Mutating an antibody Fv against a Luteitalea outer membrane beta-barrel protein

Target sequence: MRLCFDLLRRVPLPTVAVLLAACTLLPSTAAAQASGIGVRGGVSADSLADQFYFGLHYETPELTERLTFRPNVEIGLGDDLTTAAFNFEFAYYLPIRNLPNFDVYVGGGPSVLNFNPDAEDVDSETEAGVNLLGGVLFDNGFFAELKIGAIDSPRLKFGVGYTWR

Starting heavy-chain and light-chain sequences: VH: EVKLEESGGGLVQPGGSMKLSCATSGFKSDNIVMDWVRQSPEKGLEWVAEITVPKLNYATYYAESVKGRFTISRDDSKRRVYLQMNTLRAEDTGIYYCTGSLIWFNYIHYWGQGTLVTVSA VL: DVVMTQTPLSLPVSLGNQASISCRSSQSLFSFGGRNYLHWYLQKPGQSPKLLIYKISNRLSGVPDRFSGSGSGTDFTLKISRVEAEDLGVYFCSQHRDHSVTFGSGTKLEIK

Co-folded model of the target and the binder:
Amino acid sequence: MRLCFDLLRRVPLPTVAVLLAACTLLPSTAAAQASGIGVRGGVSADSLADQFYFGLHYETPELTERLTFRPNVEIGLGDDLTTAAFNFEFAYYLPIRNLPNFDVYVGGGPSVLNFNPDAEDVDSETEAGVNLLGGVLFDNGFFAELKIGAIDSPRLKFGVGYTWR
Amino acid sequence: EVKLEESGGGLVQPGGSMKLSCATSGFKSDNIVMDWVRQSPEKGLEWVAEITVPKLNYATYYAESVKGRFTISRDDSKRRVYLQMNTLRAEDTGIYYCTGSLIWFNYIHYWGQGTLVTVSA
Amino acid sequence: DVVMTQTPLSLPVSLGNQASISCRSSQSLFSFGGRNYLHWYLQKPGQSPKLLIYKISNRLSGVPDRFSGSGSGTDFTLKISRVEAEDLGVYFCSQHRDHSVTFGSGTKLEIK
């Protein structure tokens, strides 16, 4: 953005309009570095069920400085229960100095959960929830993440993943 | 099909003891929490005791009115749930239901037919 | 402990008419994370209770759509839009929180 403003002072008006349009179409280096599709997997636990999960996510370009939206779907298997989580989470990348190989992020957002037990004549059950999370994004695109779901019993998820950027 | 069948009820004098048994069948999972619920004309439905699942180390919980007098237990290898009732009182009279709930859902999904316990004052 | 108060205790109704049963808890049933613990059971004559509605408003599979549940906080209602003979019996509300379960006193739905 800053480079686009500096160019405004030095060029004819029609050229300025083209450059402004180009600057608005070019994502910032930080926004492009955040965007991507990825996969994730790990373990989840609470007092009621221990599961392995895997999932897919998309991380948007920055919405504002250091903030992204990261919708994801996670499928958990274990304890004779299948869990599907549709998570609508935001991630904020902390401006921490002296961390040369990784970024630290925190975040959270609403979720919709479906519980499908392996039990006779029992309907699956859908619930709304809220997740809080924190993690580490490495320069190579891998990340590790801890997530806590806020339901009657907190659900704890620990996982790793990769985002293609 | 899930079935719960209670047995062991009958007539007992105050201060006496009785052991109820519940035969369980048709469970696909060992994630079924088991409860005893009793019913009387005076008090309606009253929760009595709960025993959880292997993952929770079969933790037990009791209504305040029966704590120290009743003991719930289960033997999953025999597909049985038990309620040992000691120091029985006239107020313990009622129909005792064996019930089952999935651990993830906070409601009773399965009910037995009930067994009558009469404590004659 | 939570006390569940049902009104009325007896509800005579003509077939085809609406019935409304109230359940009030002594404490709010709101839990962290927004889960609702209030459920409704129906005990038909000579039978054990059966789950009817879970989490305030969700009908168990096979329950007719003439049954509806509503409410929040401490006040909850079960409505039957057009009572049929198969609906007769005693209705219980219940609070299920953690390992503590409390039932209402029951409402007997009977023909006027």

The site on this outer membrane protein spans strands and loops. It is rich in acidic residues, including Asp79, Asp80, Glu120, Glu125, Glu127 and Asp152, with nonpolar Leu48, Leu81, Phe115, Pro117 and Val122 among them. Numbering runs sequentially along each chain, and residues never assigned to the heavy or light chain belong to the target. All structures, and all verdicts on whether a mutation helps binding, are computed rather than measured.

The first design has lysine in place of both heavy-chain Pro54 and heavy-chain Tyr107, and histidine in place of light-chain Leu60. It ranks better than the start and becomes the current lead. In CDR-H3, the tyrosine only grazes Glu125, whereas the lysine forms a salt bridge with it. The histidine turns a faint contact with Asp123 into a hydrogen bond, while heavy-chain position 54 has no lasting contact before or after. Better pairing with acidic residues is a plausible cause, but no single mutation can be credited.

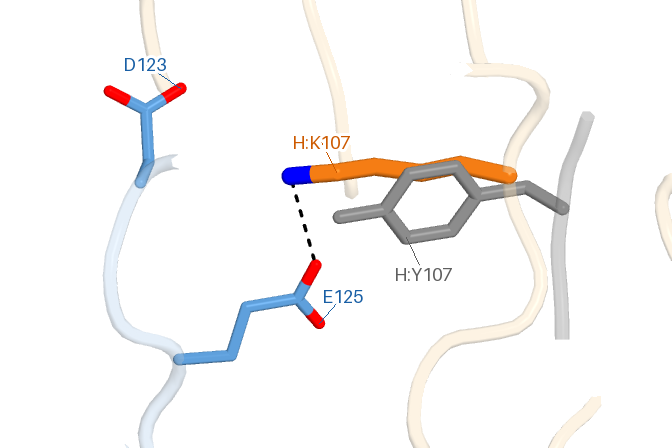
Lysine in place of heavy-chain Tyr107 near Asp123 and Glu125, with the old side chain gray, the new one orange and target residues blue. Dashes in these pictures mark polar contacts in a single prediction; the text counts only contacts that most of the models share.

Leucine in place of light-chain Gly33 is predicted to be harmless, ranking about level with the current lead, which stays. The glycine in CDR-L1 has no regular partner, and the leucine only brushes Ile151 and Asp152, apparently burying too little surface to matter.

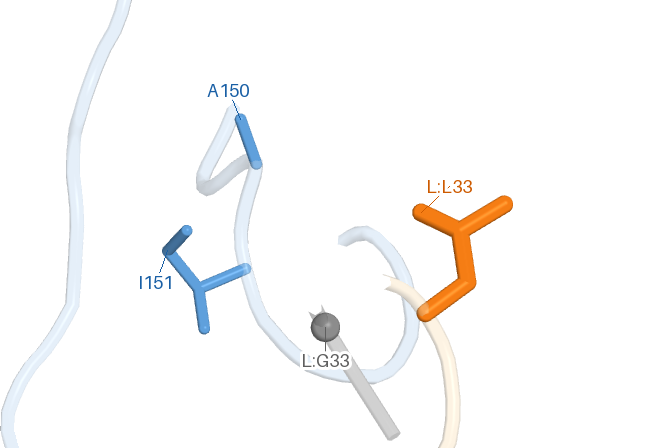
Leucine in place of light-chain Gly33 near Ala150 and Ile151, with the old binder laid onto the new pose.

The next design has arginine in place of heavy-chain Ser29, leucine in place of heavy-chain Lys107 and histidine in place of light-chain Tyr37. It ranks far worse. In the current lead, the serine lies at the edge of Asp80, the lysine pairs with Glu125 and the tyrosine hydrogen-bonds to Glu127. The mutant cannot be placed reliably on the target, so its contacts are unknown. Leucine cannot form a salt bridge, but any of the mutations could be responsible.

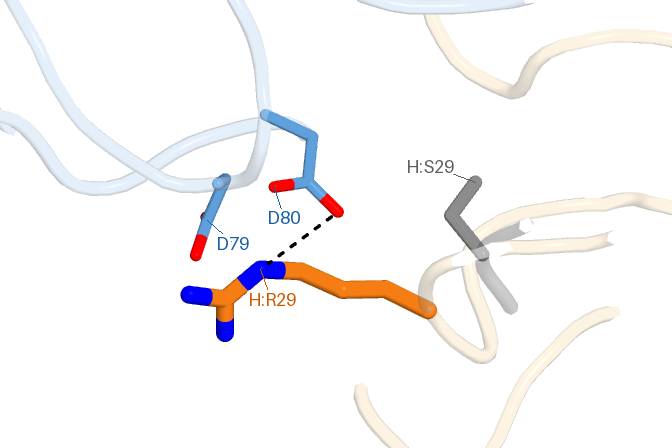
Arginine in place of heavy-chain Ser29, with Asp79 and Asp80.

With arginine in place of heavy-chain Ser101, the design ranks far better and becomes the current lead. Neither residue at this CDR-H3 position holds a steady contact with the target, so the effect seems indirect. In CDR-H1, heavy-chain Lys28 and Ser29 gain backbone hydrogen bonds to Glu120, and the lysine settles against Ala119, while heavy-chain Tyr110 loses its bond to the Glu120 backbone. The arginine may reshape the loops, or its charge may complement the acidic site from a distance.

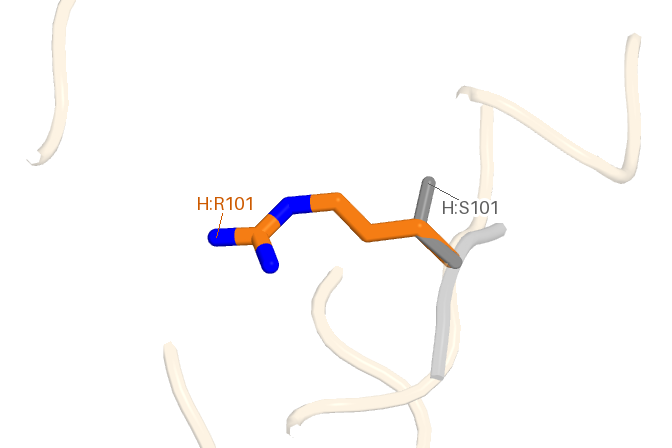
Arginine in place of heavy-chain Ser101, with no target residue close enough to be drawn.

Three heavy-chain mutations follow: tyrosine in place of Phe27, tyrosine in place of Leu102 and asparagine in place of Trp104. The combination ranks far worse. The tryptophan lies against Leu48, Asp80, Leu81 and Pro117 and hydrogen-bonds to the Leu48 backbone; the small, polar asparagine retains only contact with Leu48. Heavy-chain Tyr102 reaches Leu81 and the backbone of Asp79 and Asp80, but abandons the leucine's contacts with Glu120 and Val122. Heavy-chain position 27 loses its light touch on Glu120, and the CDR-H1 bonds to that residue disappear. Losing the tryptophan's broad ring is a likely cost, though it is not tested alone.

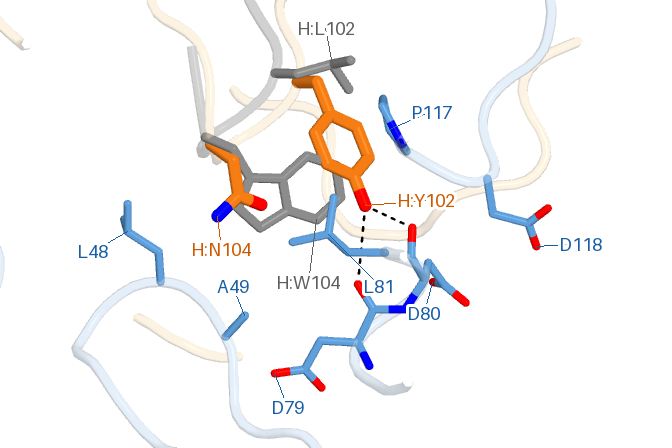
Tyrosine in place of heavy-chain Leu102 and asparagine in place of heavy-chain Trp104, with Leu48, Ala49, Asp79, Asp80, Leu81, Pro117 and Asp118.

Phenylalanine in place of heavy-chain Gly26 is predicted to be harmful. The glycine skims Glu120, while the ring finds no stable partner. Heavy-chain Lys28 gains a salt bridge with Asp80, but the CDR-H1 backbone bonds to Glu120 are lost. Glycine allows backbone shapes that other residues resist, and this loop may need that freedom.

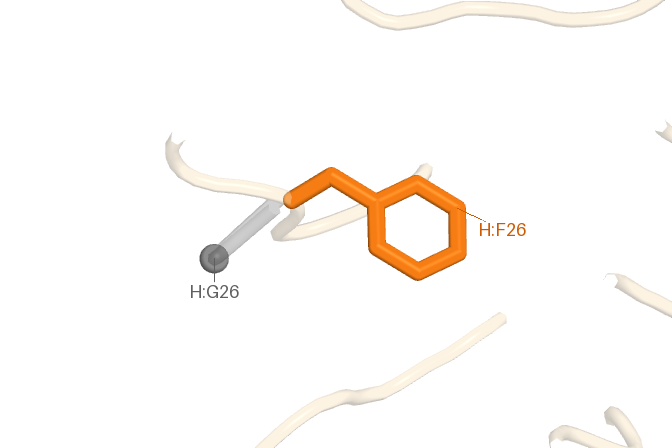
Phenylalanine in place of heavy-chain Gly26, with the old binder laid onto the new pose and no target residue close enough to be drawn.

A design with arginine in place of heavy-chain Lys107 ranks worse. The arginine preserves the salt bridge with Glu125 and adds a hydrogen bond to the Asp123 backbone, so local contacts do not explain the drop. Elsewhere, heavy-chain Asn31 and Trp104 lose touch with Asp80, and light-chain Arg35 loses its salt bridge with Asp152. The bulkier charged group may shift the whole fit.

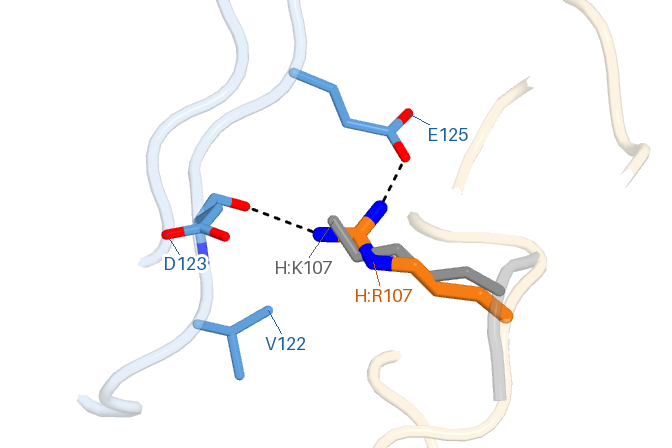
Arginine in place of heavy-chain Lys107, with Val122, Asp123 and Glu125.

Lysine in place of heavy-chain Asn31 leaves the ranking about unchanged, and the current lead is kept. The asparagine's hydrogen bond to Asp80 gives way to a contact with Asp79, without a salt bridge. The exchange appears even, and shows that a positive charge near acidic residues does not guarantee a predicted gain.

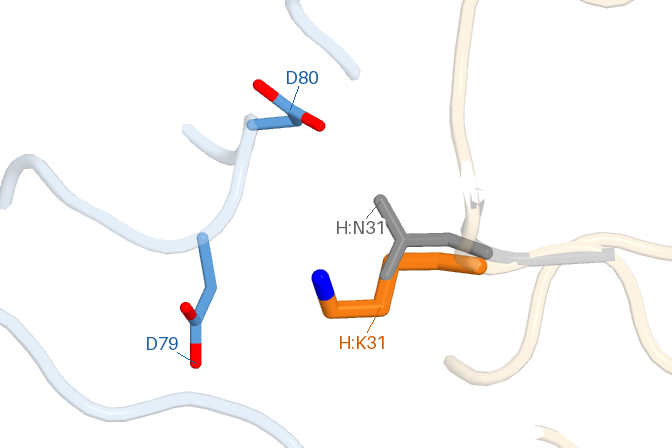
Lysine in place of heavy-chain Asn31, with Asp79 and Asp80.

Tyrosine in place of light-chain Lys55 ranks worse. This CDR-L2 lysine forms salt bridges with Glu125 and Glu127 and a hydrogen bond to the Thr126 backbone. The tyrosine rests against Glu125 and hydrogen-bonds to it, but a neutral ring is probably a poor substitute for a charge between carboxylates. Light-chain Arg35 picks up a salt bridge with Glu125, while the CDR-H1 bonds to Glu120 are lost.

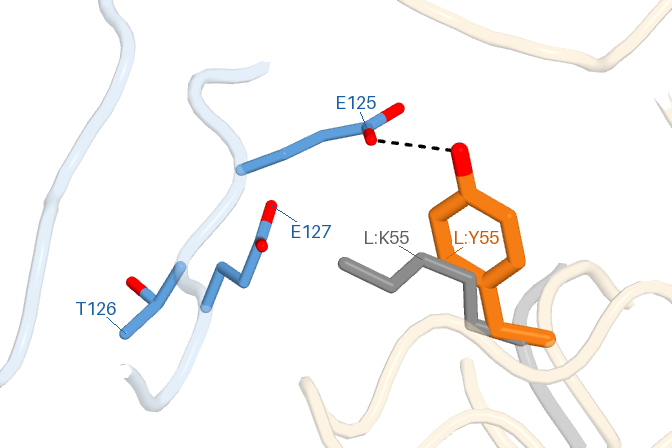
Tyrosine in place of light-chain Lys55, with Glu125, Thr126 and Glu127.

Glutamate in place of heavy-chain Phe105 is predicted to be very harmful. The phenylalanine in CDR-H3 nestles among Phe115, Pro117, Val122 and Glu125, and the mutant yields no trustworthy model of the complex. A carboxylate would presumably be costly to bury on this largely nonpolar patch and would be repelled by Glu125.

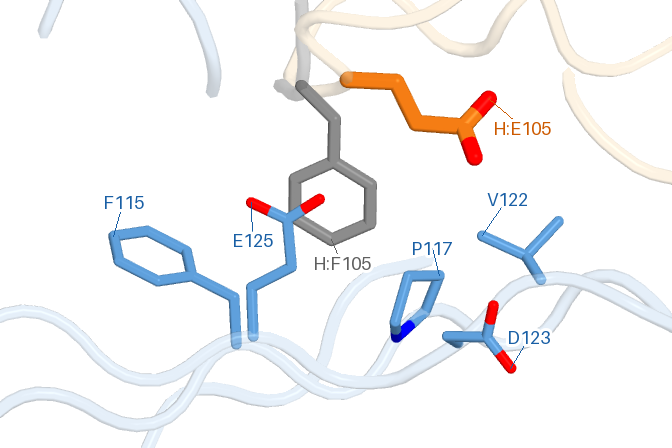
Glutamate in place of heavy-chain Phe105, with Phe115, Pro117, Val122, Asp123 and Glu125.

With isoleucine in place of heavy-chain Phe105, the design ranks far worse. Of the ring's partners, only Glu125 remains, and the CDR-H1 bonds to Glu120 go too. Hydrophobicity alone seems insufficient, as the shorter, branched side chain does not span the patch.

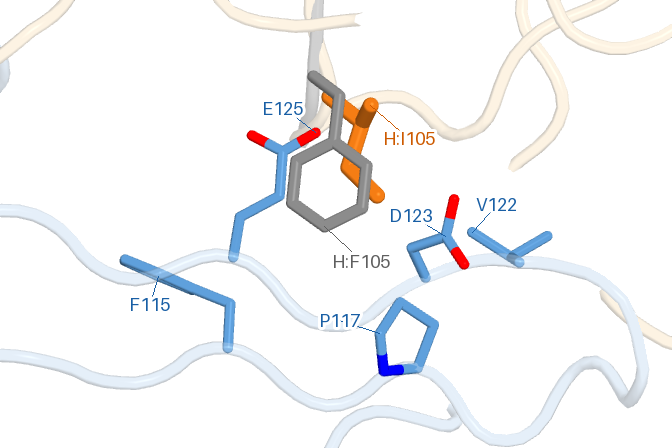
Isoleucine in place of heavy-chain Phe105, with Phe115, Pro117, Val122, Asp123 and Glu125.

Another design has isoleucine in place of heavy-chain Leu56, asparagine in place of light-chain Gly33 and proline in place of light-chain Arg35. It ranks worse. The isoleucine loses the leucine's contact with Ser47. The asparagine merely grazes Ala150, Ile151 and Asp152, much as the glycine grazes Ala128. The arginine forms salt bridges with Glu127 and Asp152, which the short, uncharged proline hardly reaches. That loss is a reasonable suspect, but the mutations are not separated, and the CDR-H1 bonds to Glu120 also vanish.

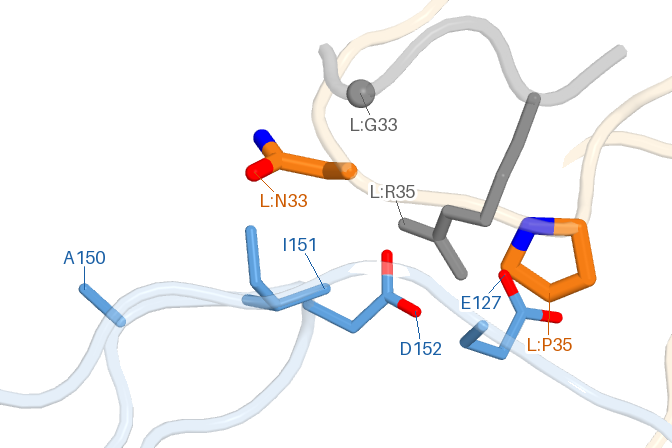
Proline in place of light-chain Arg35 and asparagine in place of light-chain Gly33, near Glu127, Ala150, Ile151 and Asp152, with the old binder laid onto the new pose.

Asparagine in place of heavy-chain Phe27, phenylalanine in place of heavy-chain Lys28 and tyrosine in place of light-chain Lys55 are together predicted to be harmful. Neither new CDR-H1 residue engages the target, so the contacts with Ala119 and Glu120 made here are forfeited. The tyrosine again trades the lysine's salt bridges for a hydrogen bond to Glu125. Since it ranks worse even alone, the share of the heavy-chain mutations is unclear.

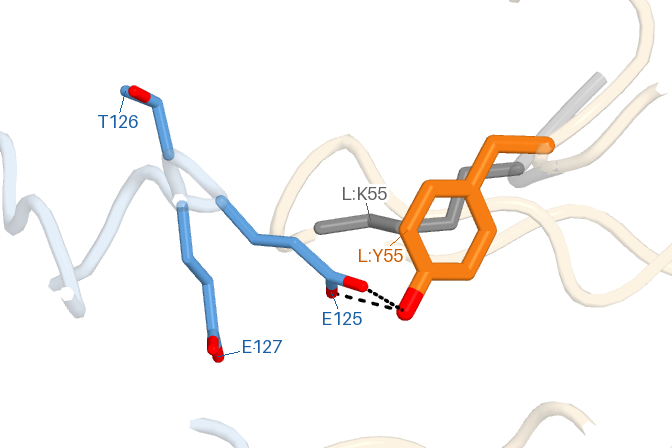
Tyrosine in place of light-chain Lys55, with Glu125, Thr126 and Glu127.

Tyrosine in place of heavy-chain Phe105 ranks far worse. It keeps all the phenylalanine's partners and adds hydrogen bonds to the backbone of Phe115, Asp123 and Glu125, so these contacts do not account for the result. Accommodating the hydroxyl may carry a desolvation cost or displace the antibody, and the CDR-H1 bonds to Glu120 are indeed lost. Taken with glutamate and isoleucine, this suggests a pocket suited to a plain aromatic ring.

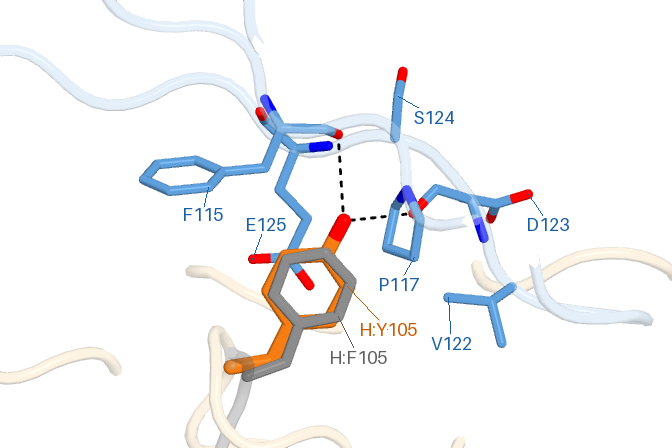
Tyrosine in place of heavy-chain Phe105, with Phe115, Pro117, Val122, Asp123, Ser124 and Glu125.

A design with valine in place of heavy-chain Ile103, tyrosine in place of heavy-chain Phe105 and leucine in place of light-chain Arg35 ranks far worse. The shorter valine loosens the contact with Leu48. The tyrosine makes the same backbone bonds as before but misses Val122. The leucine still touches Glu127, yet cannot replace the arginine's salt bridges with Glu127 and Asp152. The tyrosine alone already produces a large drop, so the cost of the others is unknown.

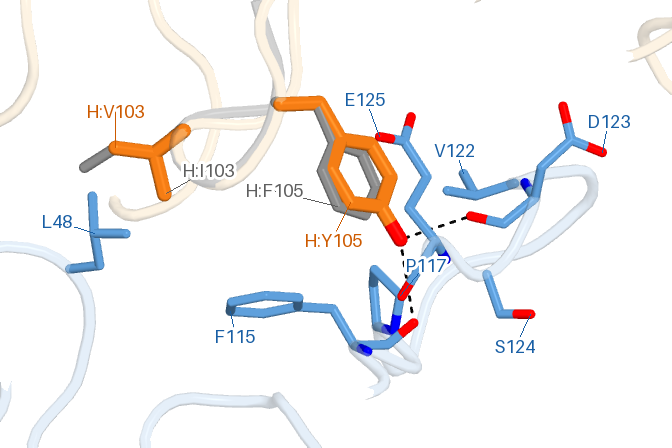
Tyrosine in place of heavy-chain Phe105 and valine in place of heavy-chain Ile103, with Leu48, Phe115, Pro117, Val122, Asp123, Ser124 and Glu125.

The best design overall carries heavy-chain Lys54, Arg101 and Lys107 and light-chain His60. It ranks far better than the start, and its interface is predicted with confidence.

Its sequences are: VH: EVKLEESGGGLVQPGGSMKLSCATSGFKSDNIVMDWVRQSPEKGLEWVAEITVKKLNYATYYAESVKGRFTISRDDSKRRVYLQMNTLRAEDTGIYYCTGRLIWFNKIHYWGQGTLVTVSA VL: DVVMTQTPLSLPVSLGNQASISCRSSQSLFSFGGRNYLHWYLQKPGQSPKLLIYKISNRHSGVPDRFSGSGSGTDFTLKISRVEAEDLGVYFCSQHRDHSVTFGSGTKLEIK

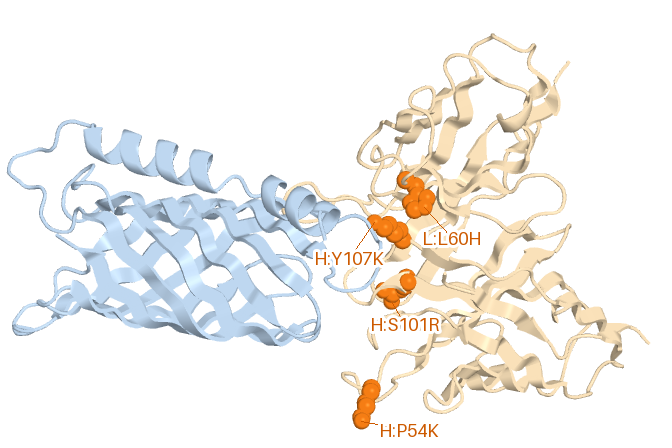
The whole final complex, with the target pale blue, the binder pale orange and side chains that differ from the start as orange spheres.

Against this target, the predictions favor a nonpolar CDR-H3 core flanked by positive charges. Heavy-chain position 105 is best left as phenylalanine, against Phe115, Pro117 and Val122. Heavy-chain Leu102, Ile103 and Trp104 extend that core toward Leu48 and Leu81, though they are changed only in combinations. Around it, the models favor lysine at heavy-chain 107 for Glu125, lysine at light-chain 55 for Glu125 and Glu127, and, less certainly, arginine at light-chain 35 for Glu127 and Asp152. Arginine at heavy-chain 101 gives a large predicted gain without steady contact, accompanied by CDR-H1 backbone bonds to Glu120 that many lower-ranking designs lose.

The predictions argue against acidic, branched or hydroxyl-bearing replacements for heavy-chain Phe105, a bulky ring at heavy-chain Gly26, and neutral residues in place of the salt-bridging ones. They also caution against trusting an extra hydrogen bond, since even lysine to arginine or phenylalanine to tyrosine can add one and still rank worse.